# Side-chain swaps in a minibinder against axonemal dynein light intermediate polypeptide 1

The starting design is a 75-residue helical minibinder that lays its first two helices against a largely helical surface of its target, axonemal dynein light intermediate polypeptide 1 from Cyprinodon. Every structure and outcome described here is computed rather than measured.

Target sequence: MIPISDSLLKYDNPMSIKNSETKSPKLHKTGTIPQQPSDFKPATPPSKSKPAISEDNEETKEVLEVIFPPREWMDGNLLWVQKVSTAPSTRADVIQLKKQLDTKLQQRQARLTGLCPIRRELYSQCFDELIRLSTITCAEMGLLLLRVRDEIQMTIKTYQKMIESSILYGYRKALQSELEMVDLNKRVEDLEREKQDLLKKMDEQKEENDVWIKSEAHKIEVLESNYQEEIKVLERTIQQLKMQL

Starting binder sequence: DDHDDDRDDDRDDREDLIEFIFEILIGLLGPFDPDDRRRLISIFIIILEAIRKTRGFGPNESAVERMIEILRSLL

Folding the sequences together gives this model.
Amino acid sequence: MIPISDSLLKYDNPMSIKNSETKSPKLHKTGTIPQQPSDFKPATPPSKSKPAISEDNEETKEVLEVIFPPREWMDGNLLWVQKVSTAPSTRADVIQLKKQLDTKLQQRQARLTGLCPIRRELYSQCFDELIRLSTITCAEMGLLLLRVRDEIQMTIKTYQKMIESSILYGYRKALQSELEMVDLNKRVEDLEREKQDLLKKMDEQKEENDVWIKSEAHKIEVLESNYQEEIKVLERTIQQLKMQL
Amino acid sequence: DDHDDDRDDDRDDREDLIEFIFEILIGLLGPFDPDDRRRLISIFIIILEAIRKTRGFGPNESAVERMIEILRSLL
Repeated sequence: MIPISDSLLKYDNPMSIKNSETKSPKLHKTGTIPQQPSDFKPATPPSKSKPAISEDNEETKEVLEVIFPPREWMDGNLLWVQKVSTAPSTRADVIQLKKQLDTKLQQRQARLTGLCPIRRELYSQCFDELIRLSTITCAEMGLLLLRVRDEIQMTIKTYQKMIESSILYGYRKALQSELEMVDLNKRVEDLEREKQDLLKKMDEQKEENDVWIKSEAHKIEVLESNYQEEIKVLERTIQQLKMQL
Repeated sequence: DDHDDDRDDDRDDREDLIEFIFEILIGLLGPFDPDDRRRLISIFIIILEAIRKTRGFGPNESAVERMIEILRSLL
């Protein structure tokens, strides 16, 4: 329920807002509940790092809230709001951020080269913190770096879609090839069966023809033998008739 | 920090921040094809130059100028 994530982006402590209205359609802080500004548990201490920051502090807070919208969640009847920190950076803070990044990369065993989603996530969180620090120093620099982050994320999204499309095309082509192979194998099976059927019919017809040929040859032999016997009988008869006379 | 010159410390802090920004940016661009890296770097330079010519960066002008020089060296 609570959307708290460990992040290199520095946040102020969460503040609670009492939800005293049972069903109000009105905005919470800005126009509807002016009587309870004390319900905000303020992140109180003013930054003392530079006097020039105090002159632009409201503009800087507005820009930071546009870049990094406050996180909100419900815990019981309380609405918790957590905003990003407005504390300016020191050299020690930058060094500490570097150490935190290195420590988290090591703890999560991120790879130093190649595509590693853990490394990319941690570097993106670190870049978000650097956007925050830059915005406090100069709002225009922060907005520029935000634009840079957006361009990087668009390019990553484009790469992911291109990779997905290439994988889908290759998978679809491999599936098509499998279906064509199944069809070809079925046709080979069908043709082999047809071939065997035709060979069987040819052998049967050849056998029938051979039997018929042998039968006709036998009939011819018998006819020739019968004719030769008739000739001999007739010759004898002719000879016998010549003796009378 | 008991040193007497706060202006030098503030300037050094901004330069360290900008250097770390570039380290992280290069790390984020590392998986990209070199042509895409140069394209993205060129886009960043163009945007920086356009802002500098129209609005400027006030007290951060020298730091942004150094950022542009470093980005150009990566092309």

The binder's first helix sets Leu17, Phe20, Ile21, Ile24 and Leu28 against a hydrophobic stretch that includes the target's Tyr123, Phe127 and Leu130, while acidic side chains meet the target's Arg91 and Lys98. The following loop and second helix run along the target from Tyr159 to Glu140.

Each round alters the reference, the best design so far, which is initially the starting design. Swapped residues always belong to the binder, and the residues they touch to the target.

1. Leucine 17 to arginine is paired with methionine 67 to glutamine. Leu17 rests on Leu133, while Met67, in the third helix, has no lasting target contact. Predicted affinity decreases relative to the reference. The variant has no reliable pose, plausibly because arginine brings charge to a nonpolar contact.

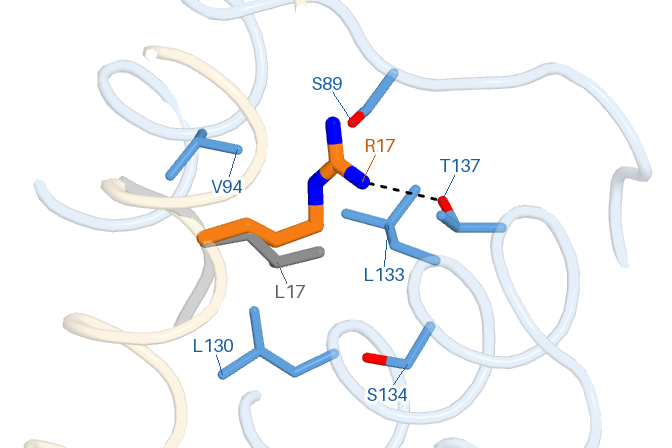
Leucine 17 to arginine near target Leu130, Leu133 and Thr137, with the old side chain gray, the new one orange and target residues blue. Dashes in these pictures mark polar contacts in a single prediction; the text goes by what most predictions agree on, which may be fewer bonds.

2. Glutamate 23 to aspartate alters the salt-bridge partner of Lys98, and aspartate 36 to glutamate alters a second-helix residue hydrogen-bonded to Tyr159. If both are introduced, binding is predicted to weaken. The binder's placement is uncertain. Both charges survive, so side-chain reach may matter.

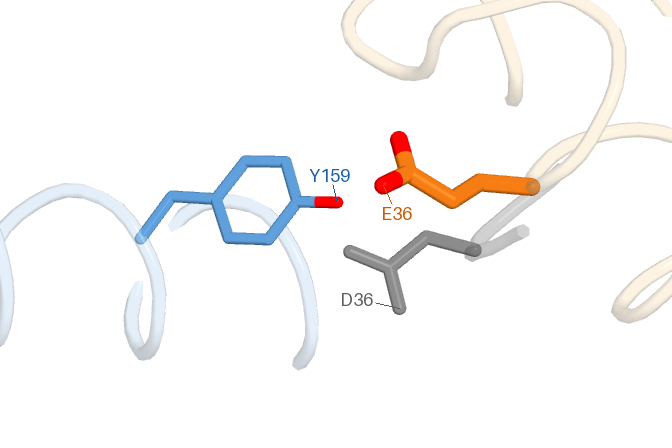
Aspartate 36 to glutamate, overlaid on the reference pose beside target Tyr159.

3. This round combines aspartate 16 to glutamine, phenylalanine 20 to tryptophan and isoleucine 51 to valine. Asp16 pairs with Arg91, Phe20 nestles among Val94, Leu97, Lys98, Cys126 and Leu130, and Ile51 touches Leu144. The computed effect on binding is detrimental. No dependable pose emerges; a lost charge, an oversized ring or a shortened contact could each be responsible.

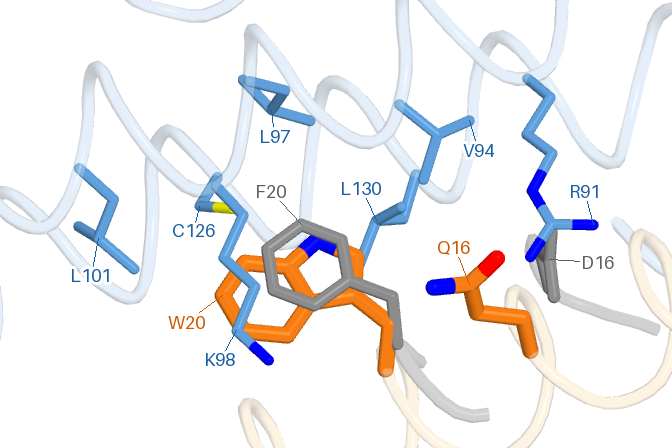
Phenylalanine 20 to tryptophan and aspartate 16 to glutamine, with target Arg91, Val94, Lys98 and Leu130.

4. Leucine 40 to valine and phenylalanine 44 to aspartate change the second helix, where Leu40 lies against Glu151 and Thr155, and Phe44 against Val148 and Ile152. Modelled affinity falls below that of the reference. The pose is unresolved, but a carboxylate would be expected to suit Phe44's nonpolar neighbours poorly.

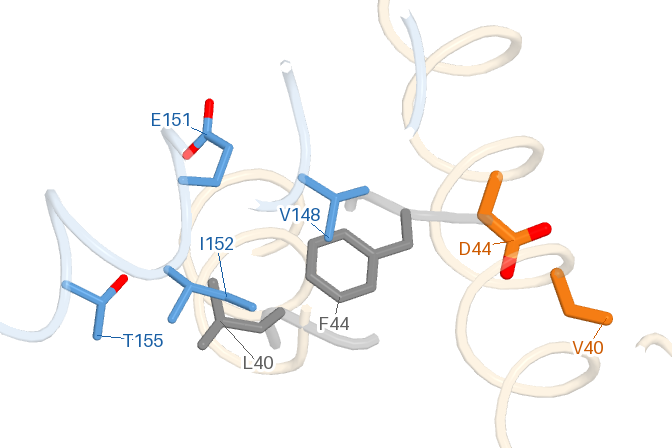
Phenylalanine 44 to aspartate and leucine 40 to valine, overlaid on the reference pose near target Val148, Glu151, Ile152 and Thr155.

5. Aspartate 10 to threonine accompanies glutamate 23 to aspartate and isoleucine 24 to lysine. Asp10 has no persistent partner, Glu23 pairs with Lys98, and Ile24 sits among Tyr123, Cys126, Phe127 and Leu130. With these swaps, binding is expected to weaken. The binder cannot be placed with confidence, and burying lysine in a hydrophobic patch is a likely cost.

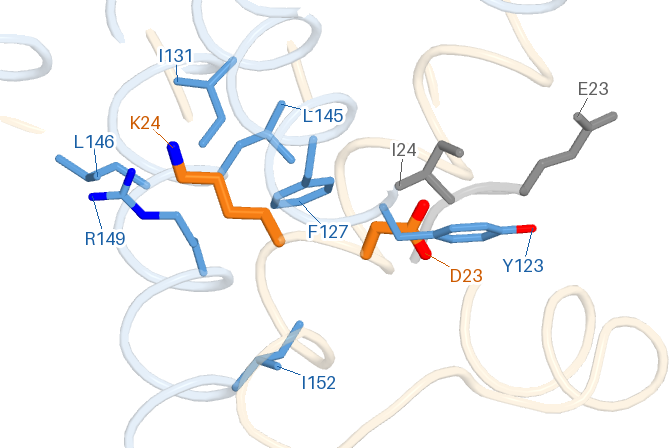
Isoleucine 24 to lysine and glutamate 23 to aspartate, overlaid on the reference pose with target Tyr123, Phe127 and Leu145.

6. The swaps are aspartate 13 to asparagine, aspartate 33 to tyrosine and arginine 39 to tryptophan. Asp13 hydrogen-bonds to the Arg91 backbone, while Asp33 grazes Tyr159 and Arg39 grazes Thr155. Their predicted effect on binding is unfavorable. No trustworthy pose results, perhaps because large aromatics replace charged residues at the interface rim.

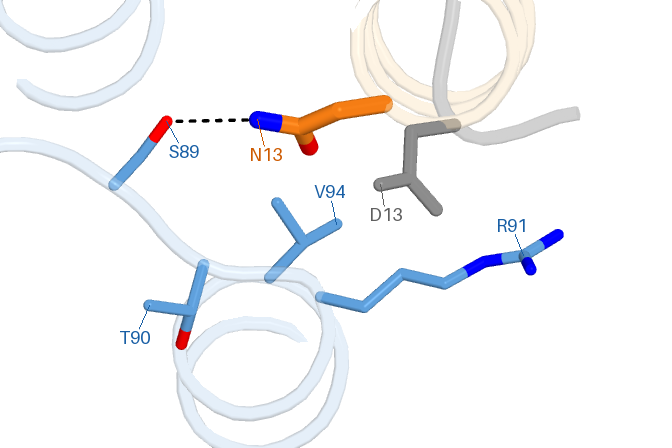
Aspartate 13 to asparagine beside target Ser89, Thr90 and Arg91.

7. Isoleucine 24 to methionine changes the side chain facing Tyr123 and Phe127, and isoleucine 51 to asparagine changes the one on Leu144. Computed affinity drops relative to the reference. The arrangement is uncertain; methionine may fill its site less snugly, or asparagine may be too polar for its own.

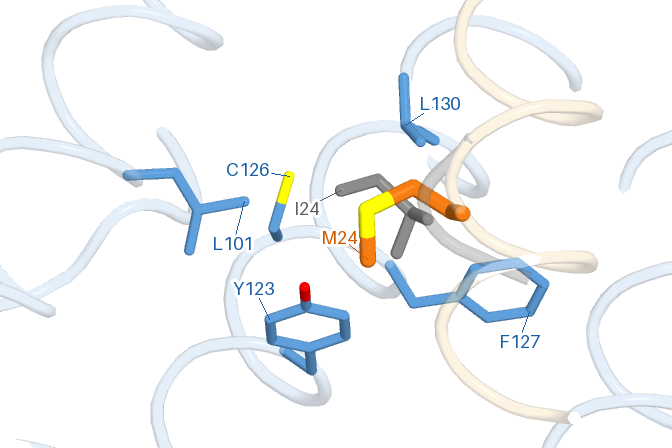
Isoleucine 24 to methionine among target Tyr123, Cys126, Phe127 and Leu130.

8. Phenylalanine 32 to tryptophan comes with isoleucine 51 to leucine. From its loop, Phe32 covers Ile152, Thr155, Ile156 and Tyr159, while Ile51 meets Leu144. If the pair is introduced, predicted binding weakens. There is no credible pose, and since both swaps preserve hydrophobicity, shape may be the difficulty.

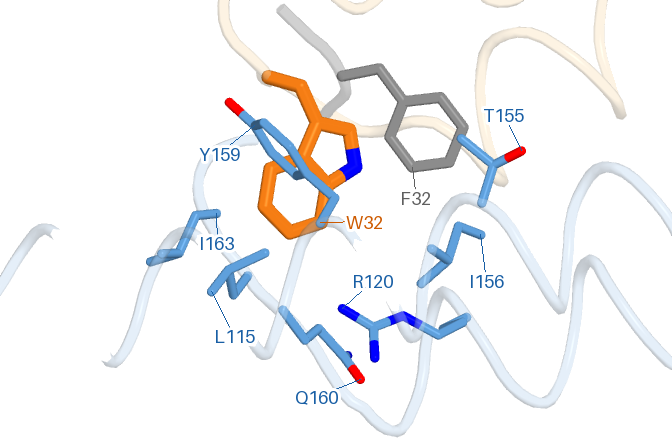
Phenylalanine 32 to tryptophan near target Thr155, Ile156 and Tyr159.

9. Leucine 28 to isoleucine is combined with methionine 67 to isoleucine. Leu28 lies against Tyr123, Phe127 and Ile152, and Met67 has no regular partner. The modelled effect on binding is adverse. The variant lacks a convincing pose, and the old contacts do not explain why such mild changes fare worse.

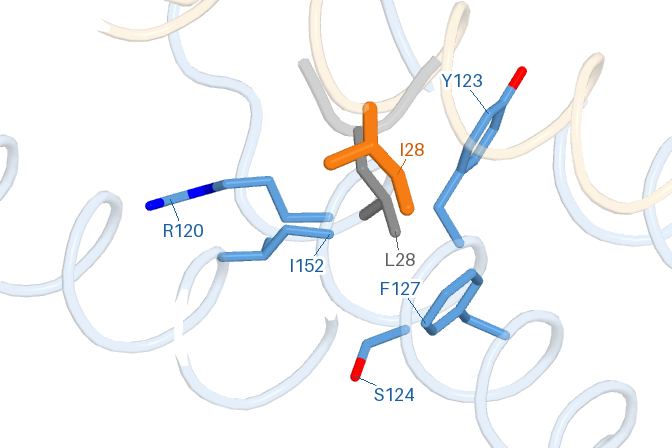
Leucine 28 to isoleucine near target Tyr123, Phe127 and Ile152.

10. This round makes leucine 17 to isoleucine, leucine 28 to alanine and isoleucine 47 to leucine. Leu17 touches Leu133, Leu28 spans Tyr123, Phe127 and Ile152, and Ile47 touches Leu144. Predicted affinity is lower than the reference's. Placement is again doubtful, although alanine would probably leave a hollow beside the target's aromatic rings.

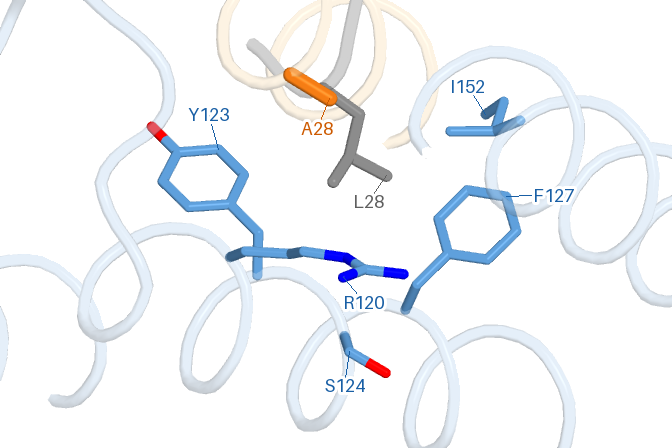
Leucine 28 to alanine, with target Tyr123, Phe127 and Ile152.

11. Aspartate 16 to glutamate lengthens the residue paired with Arg91, and phenylalanine 44 to tyrosine adds a hydroxyl to the ring on Val148 and Ile152. With both in place, binding is expected to be weaker. No firm pose is found; the salt bridge may be displaced, or the hydroxyl may lack a partner.

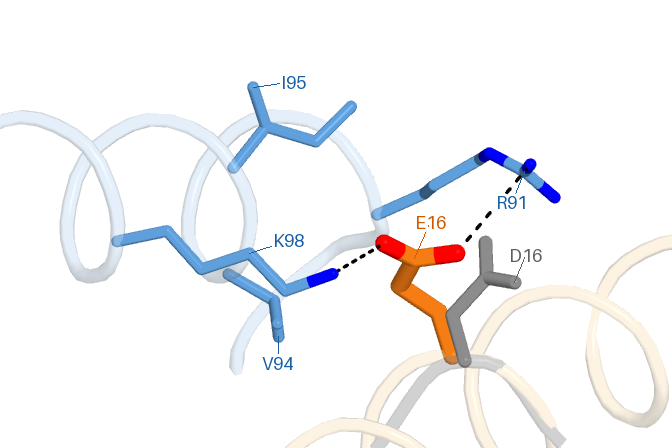
Aspartate 16 to glutamate near target Arg91, Val94 and Lys98.

12. Aspartate 13 to asparagine and leucine 28 to isoleucine return, now with threonine 54 to leucine. Asp13 bonds to the Arg91 backbone, Leu28 meets Tyr123, Phe127 and Ile152, and Thr54, in a loop, has no steady contact. The predicted effect on binding is favorable, and all three swaps enter the reference. Asn13 hydrogen-bonds to the backbones of Ser89 and Arg91 and leans on Thr90, while binder Asp12 gains a salt bridge to Arg91. Ile28 keeps the same partners, and Leu54 still has none. The amide, able to donate hydrogen bonds, may suit this target loop, but Asn13 and Ile28 each appeared in a poorer variant, so the combination earns the credit.

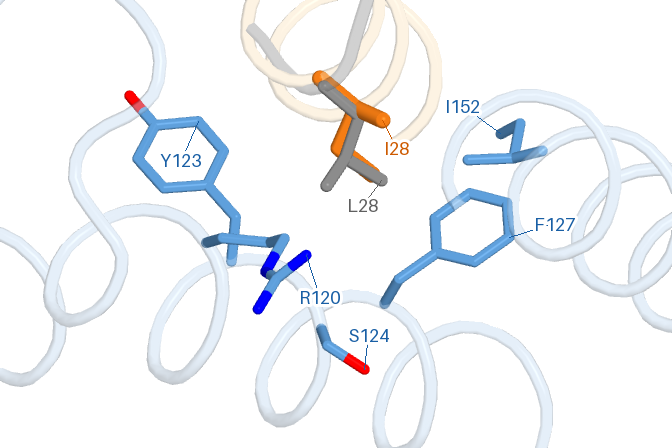
Leucine 28 to isoleucine beside target Arg120, Tyr123, Phe127 and Ile152.

13. Proline 31 to glutamate is paired with arginine 39 to lysine. Pro31, ending the first helix, rests on Gly114 and Leu115, and Arg39 brushes Glu151 and Thr155. Computed affinity decreases sharply. No reliable pose remains, and the contacts leave the size of the loss unexplained, since glutamate might have been expected to suit the target's nearby arginines.

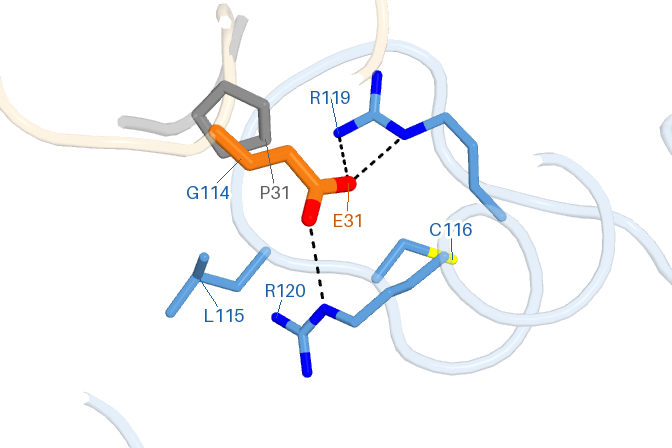
Proline 31 to glutamate near target Leu115, Arg119 and Arg120.

14. Leucine 40 to tyrosine joins methionine 67 to glutamine. In the current reference, Leu40 touches Glu151 and Met67 touches Met141. When both are introduced, binding is predicted to improve greatly, and this variant becomes the reference. Tyr40 lies against Glu151 and Ile152 and hydrogen-bonds to Thr155 and the Glu151 backbone, while Gln67 has no lasting contact. Binder Ile51 gains Cys138 and Met141, although binder Phe44 and Leu48 lose some packing. A ring tipped with a hydroxyl plausibly suits this partly polar site, but tyrosine's contribution is not isolated.

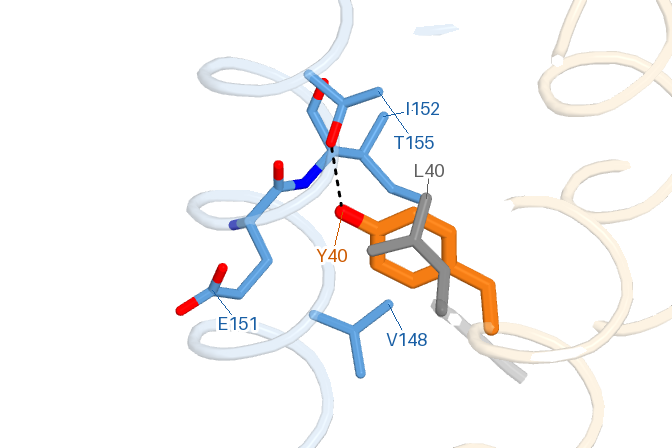
Leucine 40 to tyrosine among target Val148, Glu151, Ile152 and Thr155.

15. The swaps are asparagine 13 to phenylalanine, glutamate 23 to aspartate and isoleucine 24 to leucine. Asn13 hydrogen-bonds to Ser89, Glu23 pairs with Lys98, and Ile24 fills the patch around Phe127. The modelled effect on binding is strongly detrimental. The pose becomes uncertain. Phenylalanine cannot make the amide's hydrogen bonds, and the other swaps may compromise reach and fit.

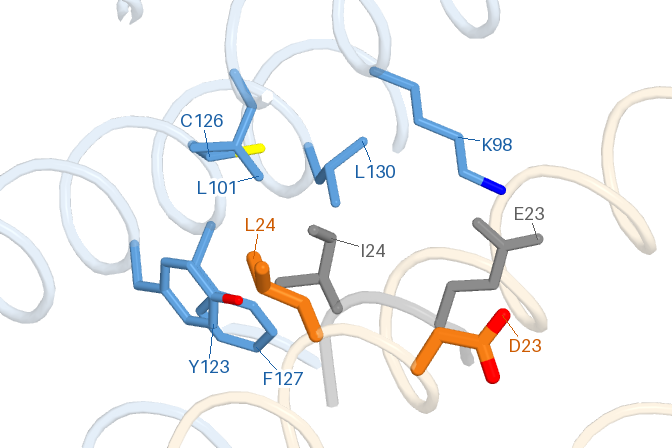
Isoleucine 24 to leucine and glutamate 23 to aspartate, with target Lys98, Tyr123, Phe127 and Leu130.

16. Aspartate 9 to alanine accompanies proline 31 to glycine. Asp9 only skims Thr90 and Arg91, while Pro31 sits on Gly114 and Leu115. Predicted affinity falls far below the reference's. Ala9 has no consistent partner, and Gly31 scarcely reaches Leu115. Losing the side chain at position 31 probably costs packing and may loosen the helix end, though the missing charge near Arg91 could also matter.

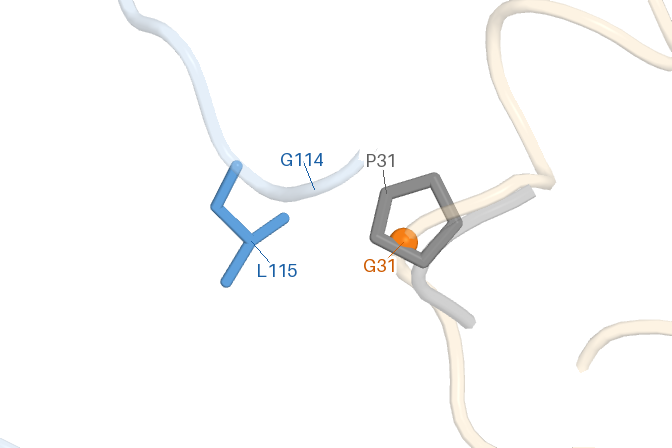
Proline 31 to glycine beside target Gly114 and Leu115.

17. Isoleucine 28 to asparagine comes with aspartate 33 to tryptophan. Ile28 meets Tyr123, Phe127 and Ile152, and Asp33 lies against Tyr159, hydrogen-bonding through its own backbone. With these swaps, binding is expected to weaken greatly. Asn28 retains only Ile152, and binder Glu23 loses its salt bridge to Lys98. Trp33 keeps the hold on Tyr159 and adds Met162, so the likelier cause is a polar amide withdrawing from the aromatic patch.

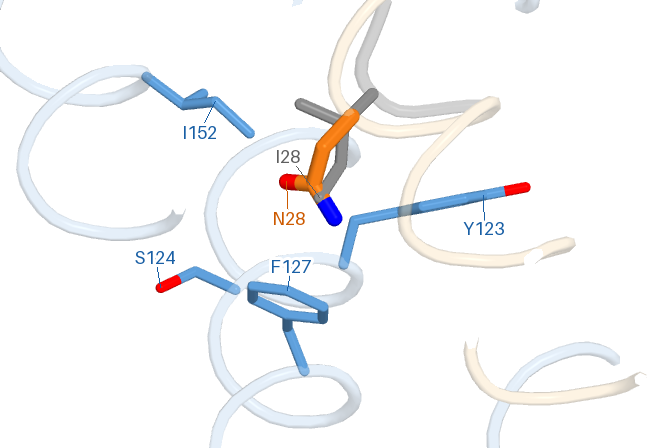
Isoleucine 28 to asparagine near target Tyr123, Phe127 and Ile152.

18. Proline 31 to glutamine is combined with glycine 56 to glutamate. Pro31 contacts Gly114 and Leu115, whereas Gly56, in a loop, has no stable partner. The computed effect on binding is favorable, and both swaps are kept. Gln31 packs against Leu115 and Arg120 and hydrogen-bonds to the latter, while Glu56 reaches Cys138. Binder Leu25 gains the contact with Phe127 that binder Ile28 loses. A long neutral side chain may preserve packing while adding a polar bond, although either swap could supply the gain.

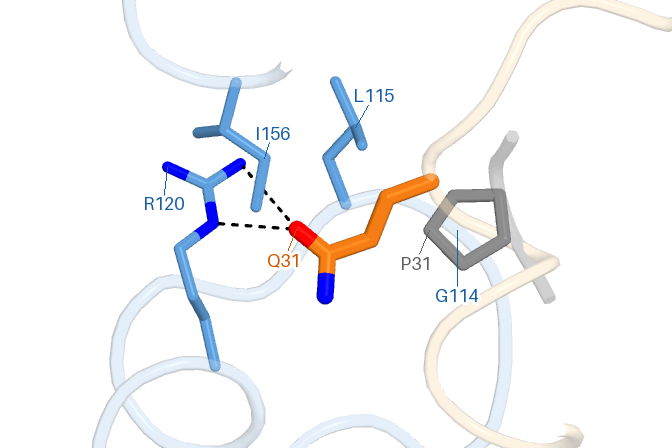
Proline 31 to glutamine with target Gly114, Leu115 and Arg120.

The best design overall is that of round 18, carrying Asn13, Ile28, Gln31, Tyr40, Leu54, Glu56 and Gln67. It is predicted to bind far better than the starting design, with a confidently modelled interface in which Leu54 now rests on the target's Cys138, Glu140 and Met141.

Final binder sequence: DDHDDDRDDDRDNREDLIEFIFEILIGILGQFDPDDRRRYISIFIIILEAIRKLREFGPNESAVERQIEILRSLL

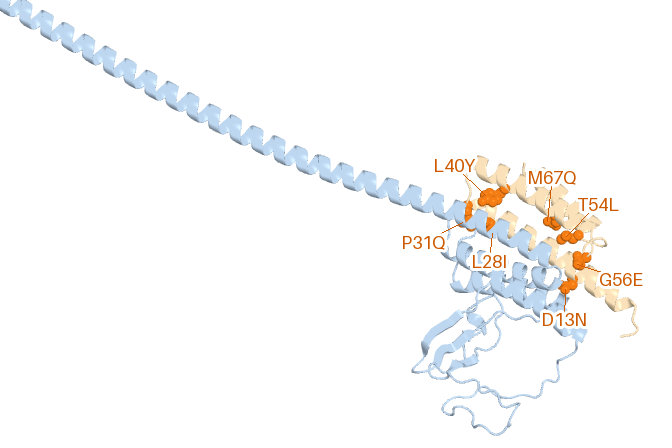
The final complex, with the target pale blue, the binder pale orange and side chains that differ from the start as orange spheres.

For this target, the predictions favor a closely fitted hydrophobic centre. Binder Leu17, Phe20, Ile21, Ile24, Leu25 and Ile28 cover the surface around the target's Tyr123, Phe127, Leu130 and Leu133. Binder Phe32, Phe44, Ile47, Ile51 and Leu54 extend the nonpolar cover from the target's Tyr159 to Met141.

Around that centre, the favored side chains make specific polar contacts: binder Asp12 and Asp16 with target Arg91, Glu23 with target Lys98, and Arg39 with target Glu151. Amides at binder positions 13 and 31 suit the target's Ser89 and Arg120 respectively, and tyrosine at 40 offers both packing and hydrogen bonding near the target's Glu151 and Thr155.

The predictions argue against charged or polar side chains at binder positions 17, 24, 28, 44 and 51, tryptophan at 20 or 32, aspartate at 23, and glycine or glutamate at 31. Because swaps always come in groups, these preferences remain inferences about individual positions.